# Designing a minibinder for an OTU domain-containing protein

Target, an OTU domain-containing protein: MFSFFTRLTRPHQTYPLRINDGGRSAAGFIGGAGDCVVRSIAIATGLPYMQVYEDLRDANAHYAQERDNKLSRMLKQRGSSPRNGNHRNVFHEYILKQGFQWVPTMRVGAGCQVHLRPDELPKGTLIVKVSKHLTTVIDGVLHDTHDPSRRGSRCVYGYYIKNS

Starting binder, 84 residues: QGSFSYNLFFDPYFENLAKEVGKLLGVKIELPEDDPDYDDIKKAVDSADLSDKIKKKILKIAHELAMNDGESKAYDEFKEEIEN

The two are predicted to dock like this:
Amino acid sequence: MFSFFTRLTRPHQTYPLRINDGGRSAAGFIGGAGDCVVRSIAIATGLPYMQVYEDLRDANAHYAQERDNKLSRMLKQRGSSPRNGNHRNVFHEYILKQGFQWVPTMRVGAGCQVHLRPDELPKGTLIVKVSKHLTTVIDGVLHDTHDPSRRGSRCVYGYYIKNS
Amino acid sequence: QGSFSYNLFFDPYFENLAKEVGKLLGVKIELPEDDPDYDDIKKAVDSADLSDKIKKKILKIAHELAMNDGESKAYDEFKEEIEN
């Protein structure tokens, strides 16, 4: 009978990693990439990598035309390609259009309350924002080209969850 | 990370914050070498030889940097206060 043993402290869980490039190599891209925005969205949505890439390129171009700020000027100078950068101000709306909801996990004064590990995040399909990175978790499996979790200690700044 | 700069996520804003605040206030704020996150900057600031009021201001800046991918109104105000 396990009733007494189930009251003991539980070890911290980590996500199993599934190596997944979101379809980047199949789309014909070569070499290393800082493509975490395109990759994580393609994995989470099931959309083709090139479709996500082109949609974000178009969103970058629209942002550059419609705004006058530091980001829009950078996009005008460097071009609208996702290879030149994807900022939250641009990819946030795109992710919401795919049926996701943003859940902030940090509050001023409280600091980091949620970490990239199974016992602190909901189940389902998530796009998780951590320092300088987006990563995708599907039903308790982390899908990425490397393990960004620091064994579950990585601070989560927020996540997108698919509405169901 | 990748072989080219194409995401504002590559801005070392916590490293820059630690360096600039350390210089402005004459303290040492040490971060781990590889891609510190909010927990790392909080730990470093909490252990620094600074008043609680100043620590709270710095942590508000760090929060804004994390949430706004390297932009912080609070930093601009803090820098003005110290330099003037």

The target's site offers nonpolar side chains such as M106, V108 and Y157, basic ones such as K129, K132, R150 and R154, and loops around G34 and N86. Every structure and outcome here is a computed prediction, with nothing measured in the laboratory. Each step tests one binder mutation against the incumbent, the best design so far.

## Step 1: H63K

Q: How does H63K, in the third helix, affect binding?

A: Predicted binding suffers badly, and the starting design stays. H63 lies against target M106, R107 and V108, whereas the variant cannot be placed reliably. Lysine may pack less well than the flat ring and be repelled by R107.

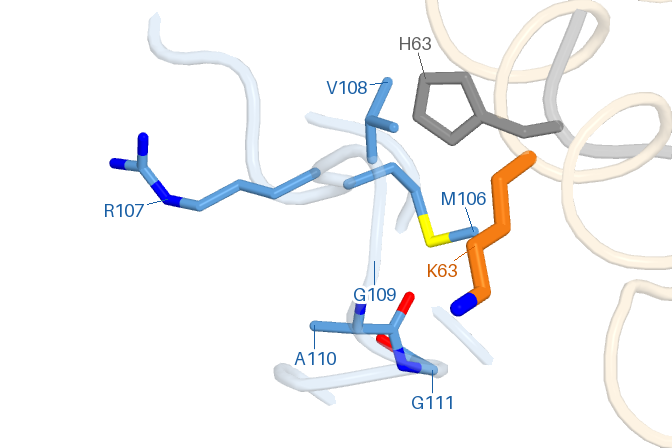
H63K near target M106, R107 and V108, with the old side chain gray, the new one orange and target residues blue. These views use one predicted model apiece and draw its polar contacts as dashes; the text follows the consensus of the predictions, so the two can differ.

## Step 2: D39F

Q: Is there any binding benefit from D39F, in the second helix?

A: None; it is a large predicted liability and is dropped. D39 touches target C112 and hydrogen-bonds to H115. Phenylalanine, bulkier and unable to make that bond, probably fits poorly, and no dependable pose emerges.

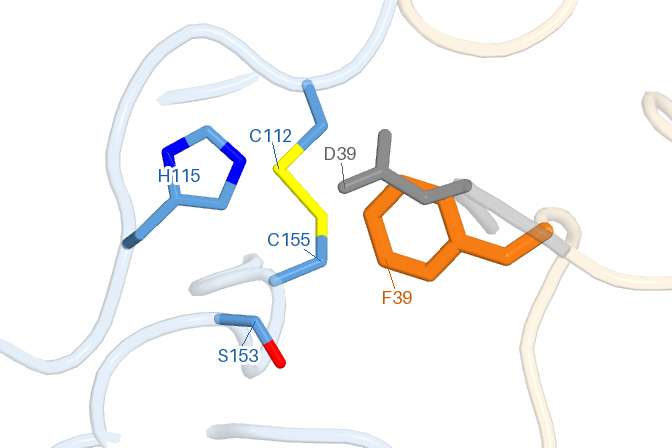
D39F laid onto the earlier pose, near target C112 and H115.

## Step 3: Y6F

Q: Does the Y6F variant, altered in the N-terminal loop, bind more tightly than the incumbent?

A: Yes, it is predicted to, and it becomes the incumbent. Y6 touches target G34 and forms a backbone hydrogen bond with N86. F6 instead pairs its backbone with target G34 and D35 and nestles against D35, V38, Y49, Y53 and P82. Shedding the hydroxyl plausibly lets the ring enter this largely nonpolar pocket.

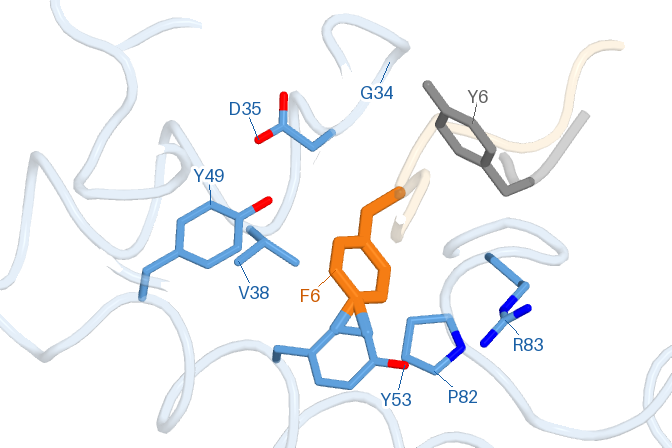
Y6F, with the old binder laid onto the new pose, near target V38, Y53 and P82.

## Step 4: F14S

Q: What does F14S, in the first helix, do to binding?

A: Modelled binding falls sharply, so F14 stays. Its ring only grazes target Y157, yet the serine variant has no reliable pose. So light a contact hardly explains this; the ring may support the binder's own fold.

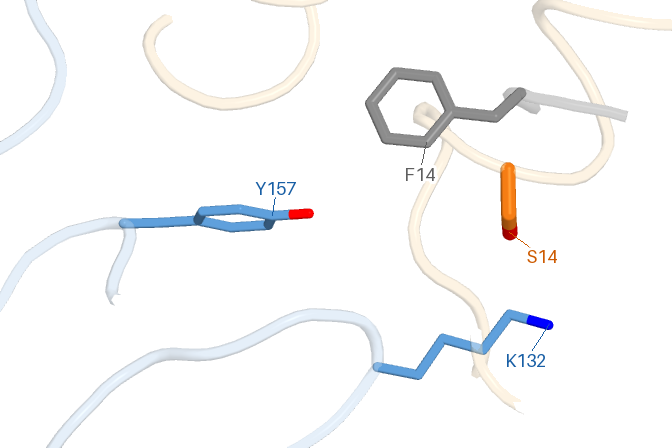
F14S near target K132 and Y157.

## Step 5: K42Q

Q: Does K42Q, in the second helix, bring any benefit?

A: Yes, a predicted benefit, and it is carried forward. K42 rests on target G111, while Q42 merely brushes G111 and C112. Elsewhere, binder N68 gains a hydrogen bond to target R88, and binder D37 loses its salt bridge to R154. Removing a positive charge may suit this basic site, though the contacts do not settle it.

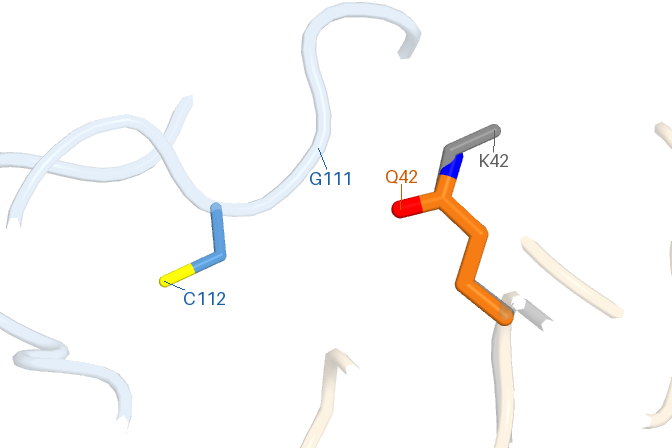
K42Q near target G111 and C112.

## Step 6: P12E

Q: Does P12E, just before the first helix, tighten binding?

A: No; predicted binding is weaker, and P12 stays. Both residues skim target K132, and glutamate forms no salt bridge there. The binder shifts, gaining contacts with target H87 but losing its D34, M67 and N68 contacts with target R150, Y157 and R88, respectively. Proline's rigidity may hold the loop in place.

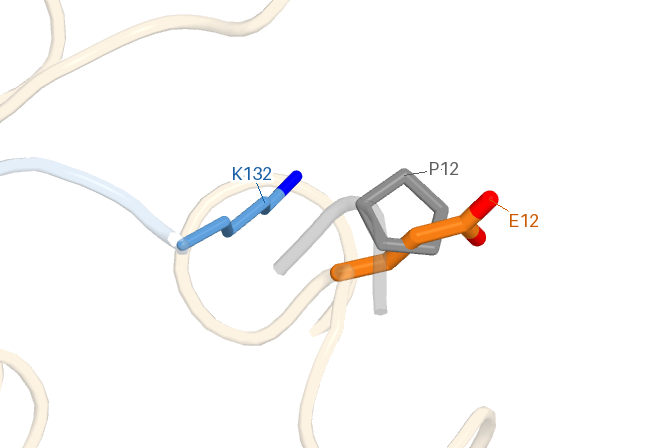
P12E near target K132.

## Step 7: Y38Q

Q: How does binding respond to Y38Q, in the second helix?

A: It is predicted to suffer greatly, and the mutation is discarded. Y38 packs against target M106, G111 and Y157, with a backbone hydrogen bond to Y157. The variant finds no convincing pose, probably because glutamine cannot replace that broad aromatic surface.

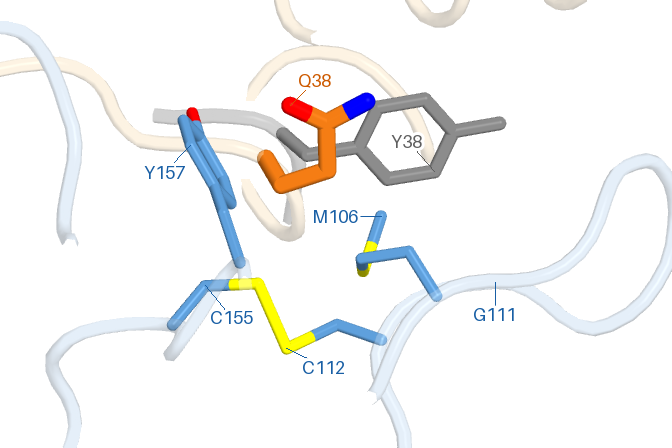
Y38Q laid onto the earlier pose, near target M106, G111 and Y157.

## Step 8: F9W

Q: Is anything gained from F9W, in the N-terminal loop?

A: No benefit and no harm are predicted, so F9 stays. Either ring lies against target F91, K132 and H133, suggesting room for a larger aromatic but no reward for it. Binder D37 regains its bridge to target R154 and binder F6 adds contact with V38, while the bond to R88 goes.

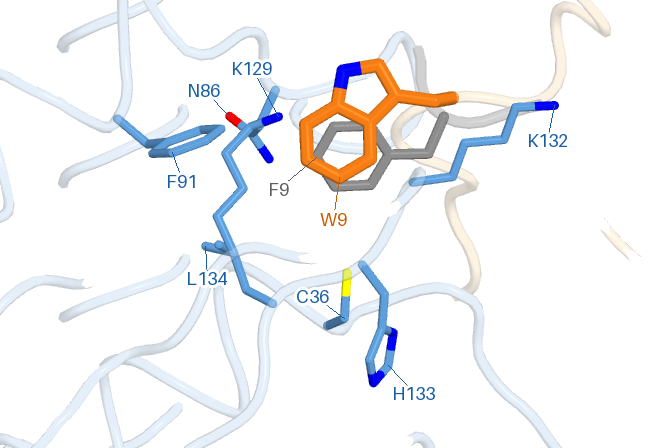
F9W near target F91, K132 and H133.

## Step 9: D34Q

Q: Does D34Q, in the loop before the second helix, give tighter binding?

A: No; computed binding is much weaker, and D34 stays. It makes a backbone hydrogen bond with target R150, whereas Q34 keeps no consistent contact, and the bond to target R88 also disappears. Aspartate may shape the loop or help through its charge.

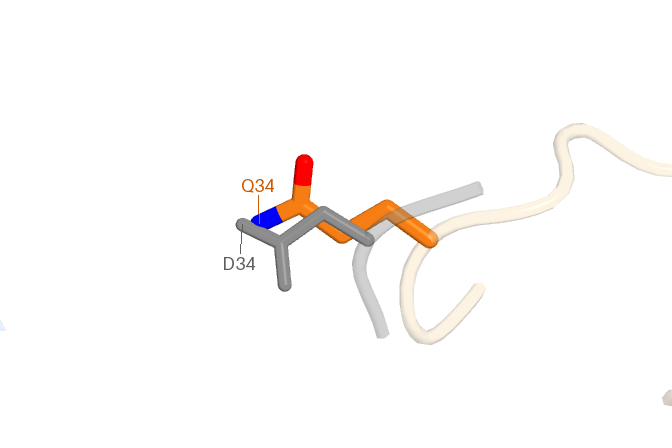
D34Q, with no target residue close enough to draw.

## Step 10: D37L

Q: What is the effect of D37L, in the same loop?

A: Predicted binding drops steeply, and the incumbent stands. D37 forms a salt bridge with target R150, touches C155 and hydrogen-bonds to its backbone. Leucine has similar branching but no charge or acceptor atoms, which likely explains the lack of a trustworthy pose.

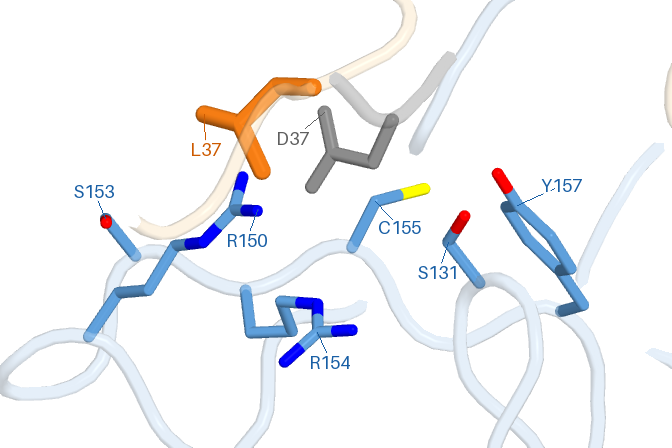
D37L laid onto the earlier pose, near target R150, R154 and C155.

## Step 11: F6G

Q: Does binding benefit from F6G?

A: No, it is a predicted liability, so F6 stays. In the incumbent, F6 packs against target V37 and P82 and pairs its backbone with G34. Glycine only brushes G34, P82 and N86, and the bond to target R88 is lost. Together with Y6F, this suggests the pocket prefers a nonpolar ring.

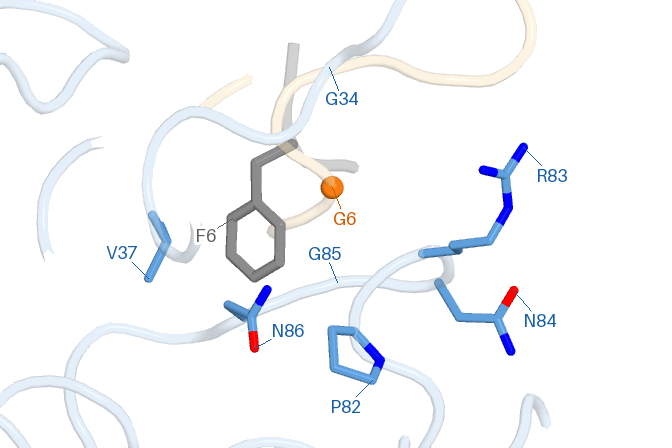
F6G near target G34, V37 and P82.

## Step 12: F4S

Q: Does the F4S variant, altered near the N-terminus, bind more tightly?

A: No, predicted binding is essentially unchanged, and F4 stays. It scarcely reaches target A33, and serine makes no lasting contact. The pose shifts and the bond to target R88 goes, so neither that bond nor this ring seems essential.

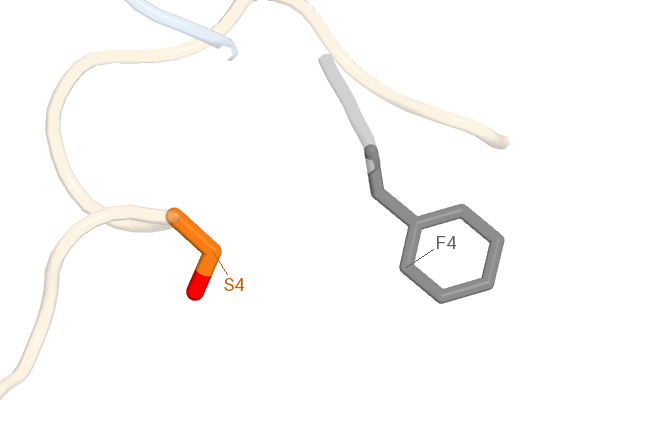
F4S, with the old binder laid onto the new pose and no target residue close enough to draw.

## Step 13: F14Y

Q: How does F14Y affect binding?

A: Modelled binding suffers heavily, and the mutation is dropped. Both rings graze target Y157, but the binder moves, bringing its F9 onto target M74 and losing the bond to R88. Serine and tyrosine both fare poorly here, so the position may need phenylalanine's bulk without a hydroxyl.

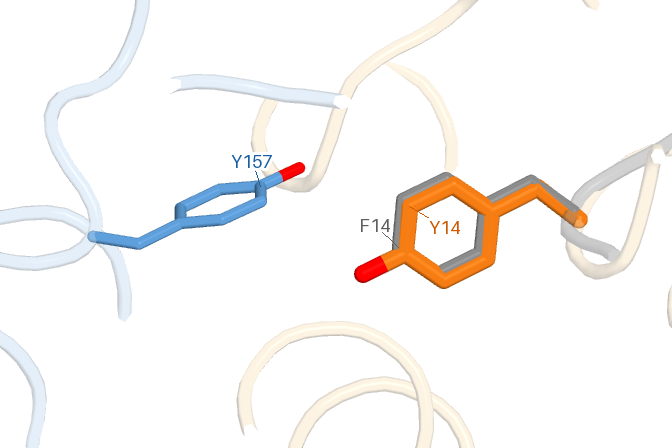
F14Y near target Y157.

## Step 14: A74S

Q: Is there any benefit from A74S, in the fourth helix?

A: Yes, a predicted benefit, making this the incumbent. Neither residue has steady contact with the target, but binder D37 recovers its packing and salt bridge with target R154. Any effect is presumably indirect, and since F9W restores that bridge without a gain, the contacts leave the cause open.

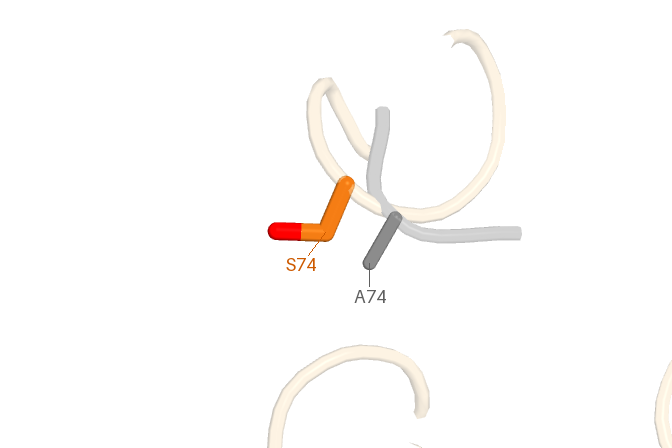
A74S, with no target residue close enough to draw.

## Step 15: D69E

Q: Does D69E, in the loop after the third helix, strengthen binding?

A: No, computed binding is about the same, so D69 stays. Both acids form a salt bridge with target K129, whose flexible side chain probably accommodates either length.

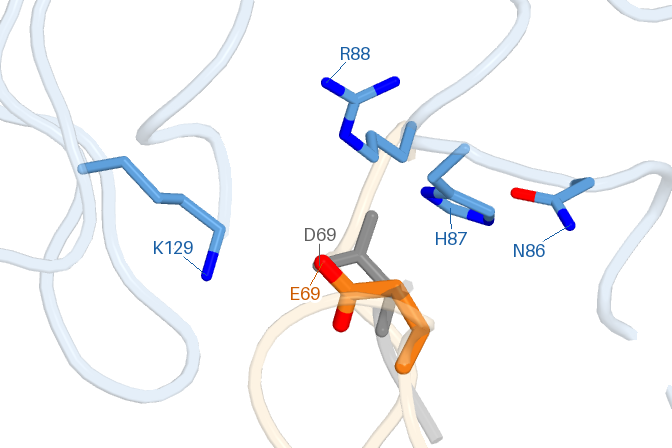
D69E near target R88 and K129.

## Step 16: M67P

Q: What does M67P, in the third helix, do to binding?

A: Predicted binding suffers severely, and M67 stays. It packs against target M106 and Y157, while the variant has no credible pose. Proline removes that long nonpolar side chain and may also distort the helix.

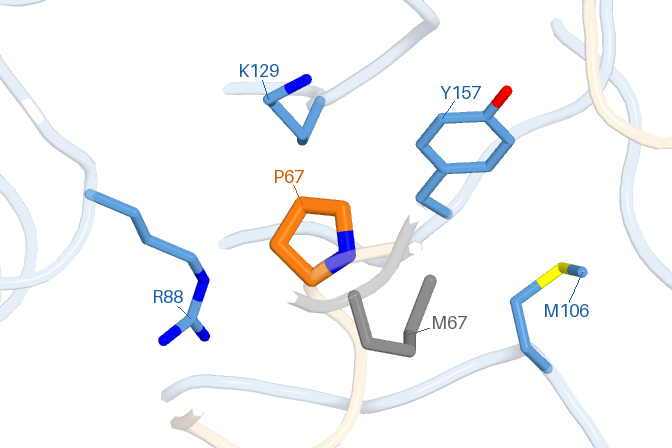
M67P near target M106 and Y157.

## The final design

The best design carries Y6F, K42Q and A74S. It is predicted to bind far better than the start, with a confidently modelled interface.

Final sequence: QGSFSFNLFFDPYFENLAKEVGKLLGVKIELPEDDPDYDDIQKAVDSADLSDKIKKKILKIAHELAMNDGESKSYDEFKEEIEN

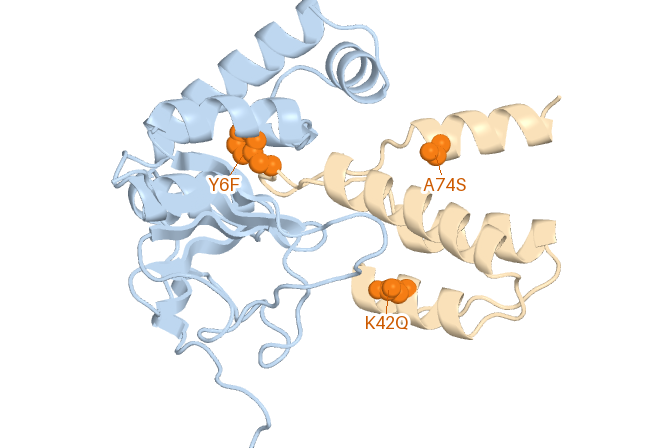
The final complex, with the target pale blue, the binder pale orange and the changed side chains as orange spheres.

## What this target wants

The predictions favor aromatic and nonpolar packing in two places. Binder Y38, H63 and M67 cover the target surface around M106 and Y157, while binder F6 occupies the pocket of target V37, V38, L56 and P82. At binder position 9, phenylalanine and tryptophan serve about equally.

They also favor acids facing the target's basic and polar groups: binder D34 and D37 by target R150 and R154, binder D39 at target H115, and either acid at binder 69 for target K129. Binder E15, D35 and D40 add salt bridges, though no step tests them.

With little or no direct contact, binder P12, F14, Q42 and S74 are still preferred over the alternatives tried. The predictions argue against replacing the interface aspartates with uncharged residues, trading away the packing side chains, adding a hydroxyl to the rings at binder 6 or 14, and placing lysine at 63 or proline at 67.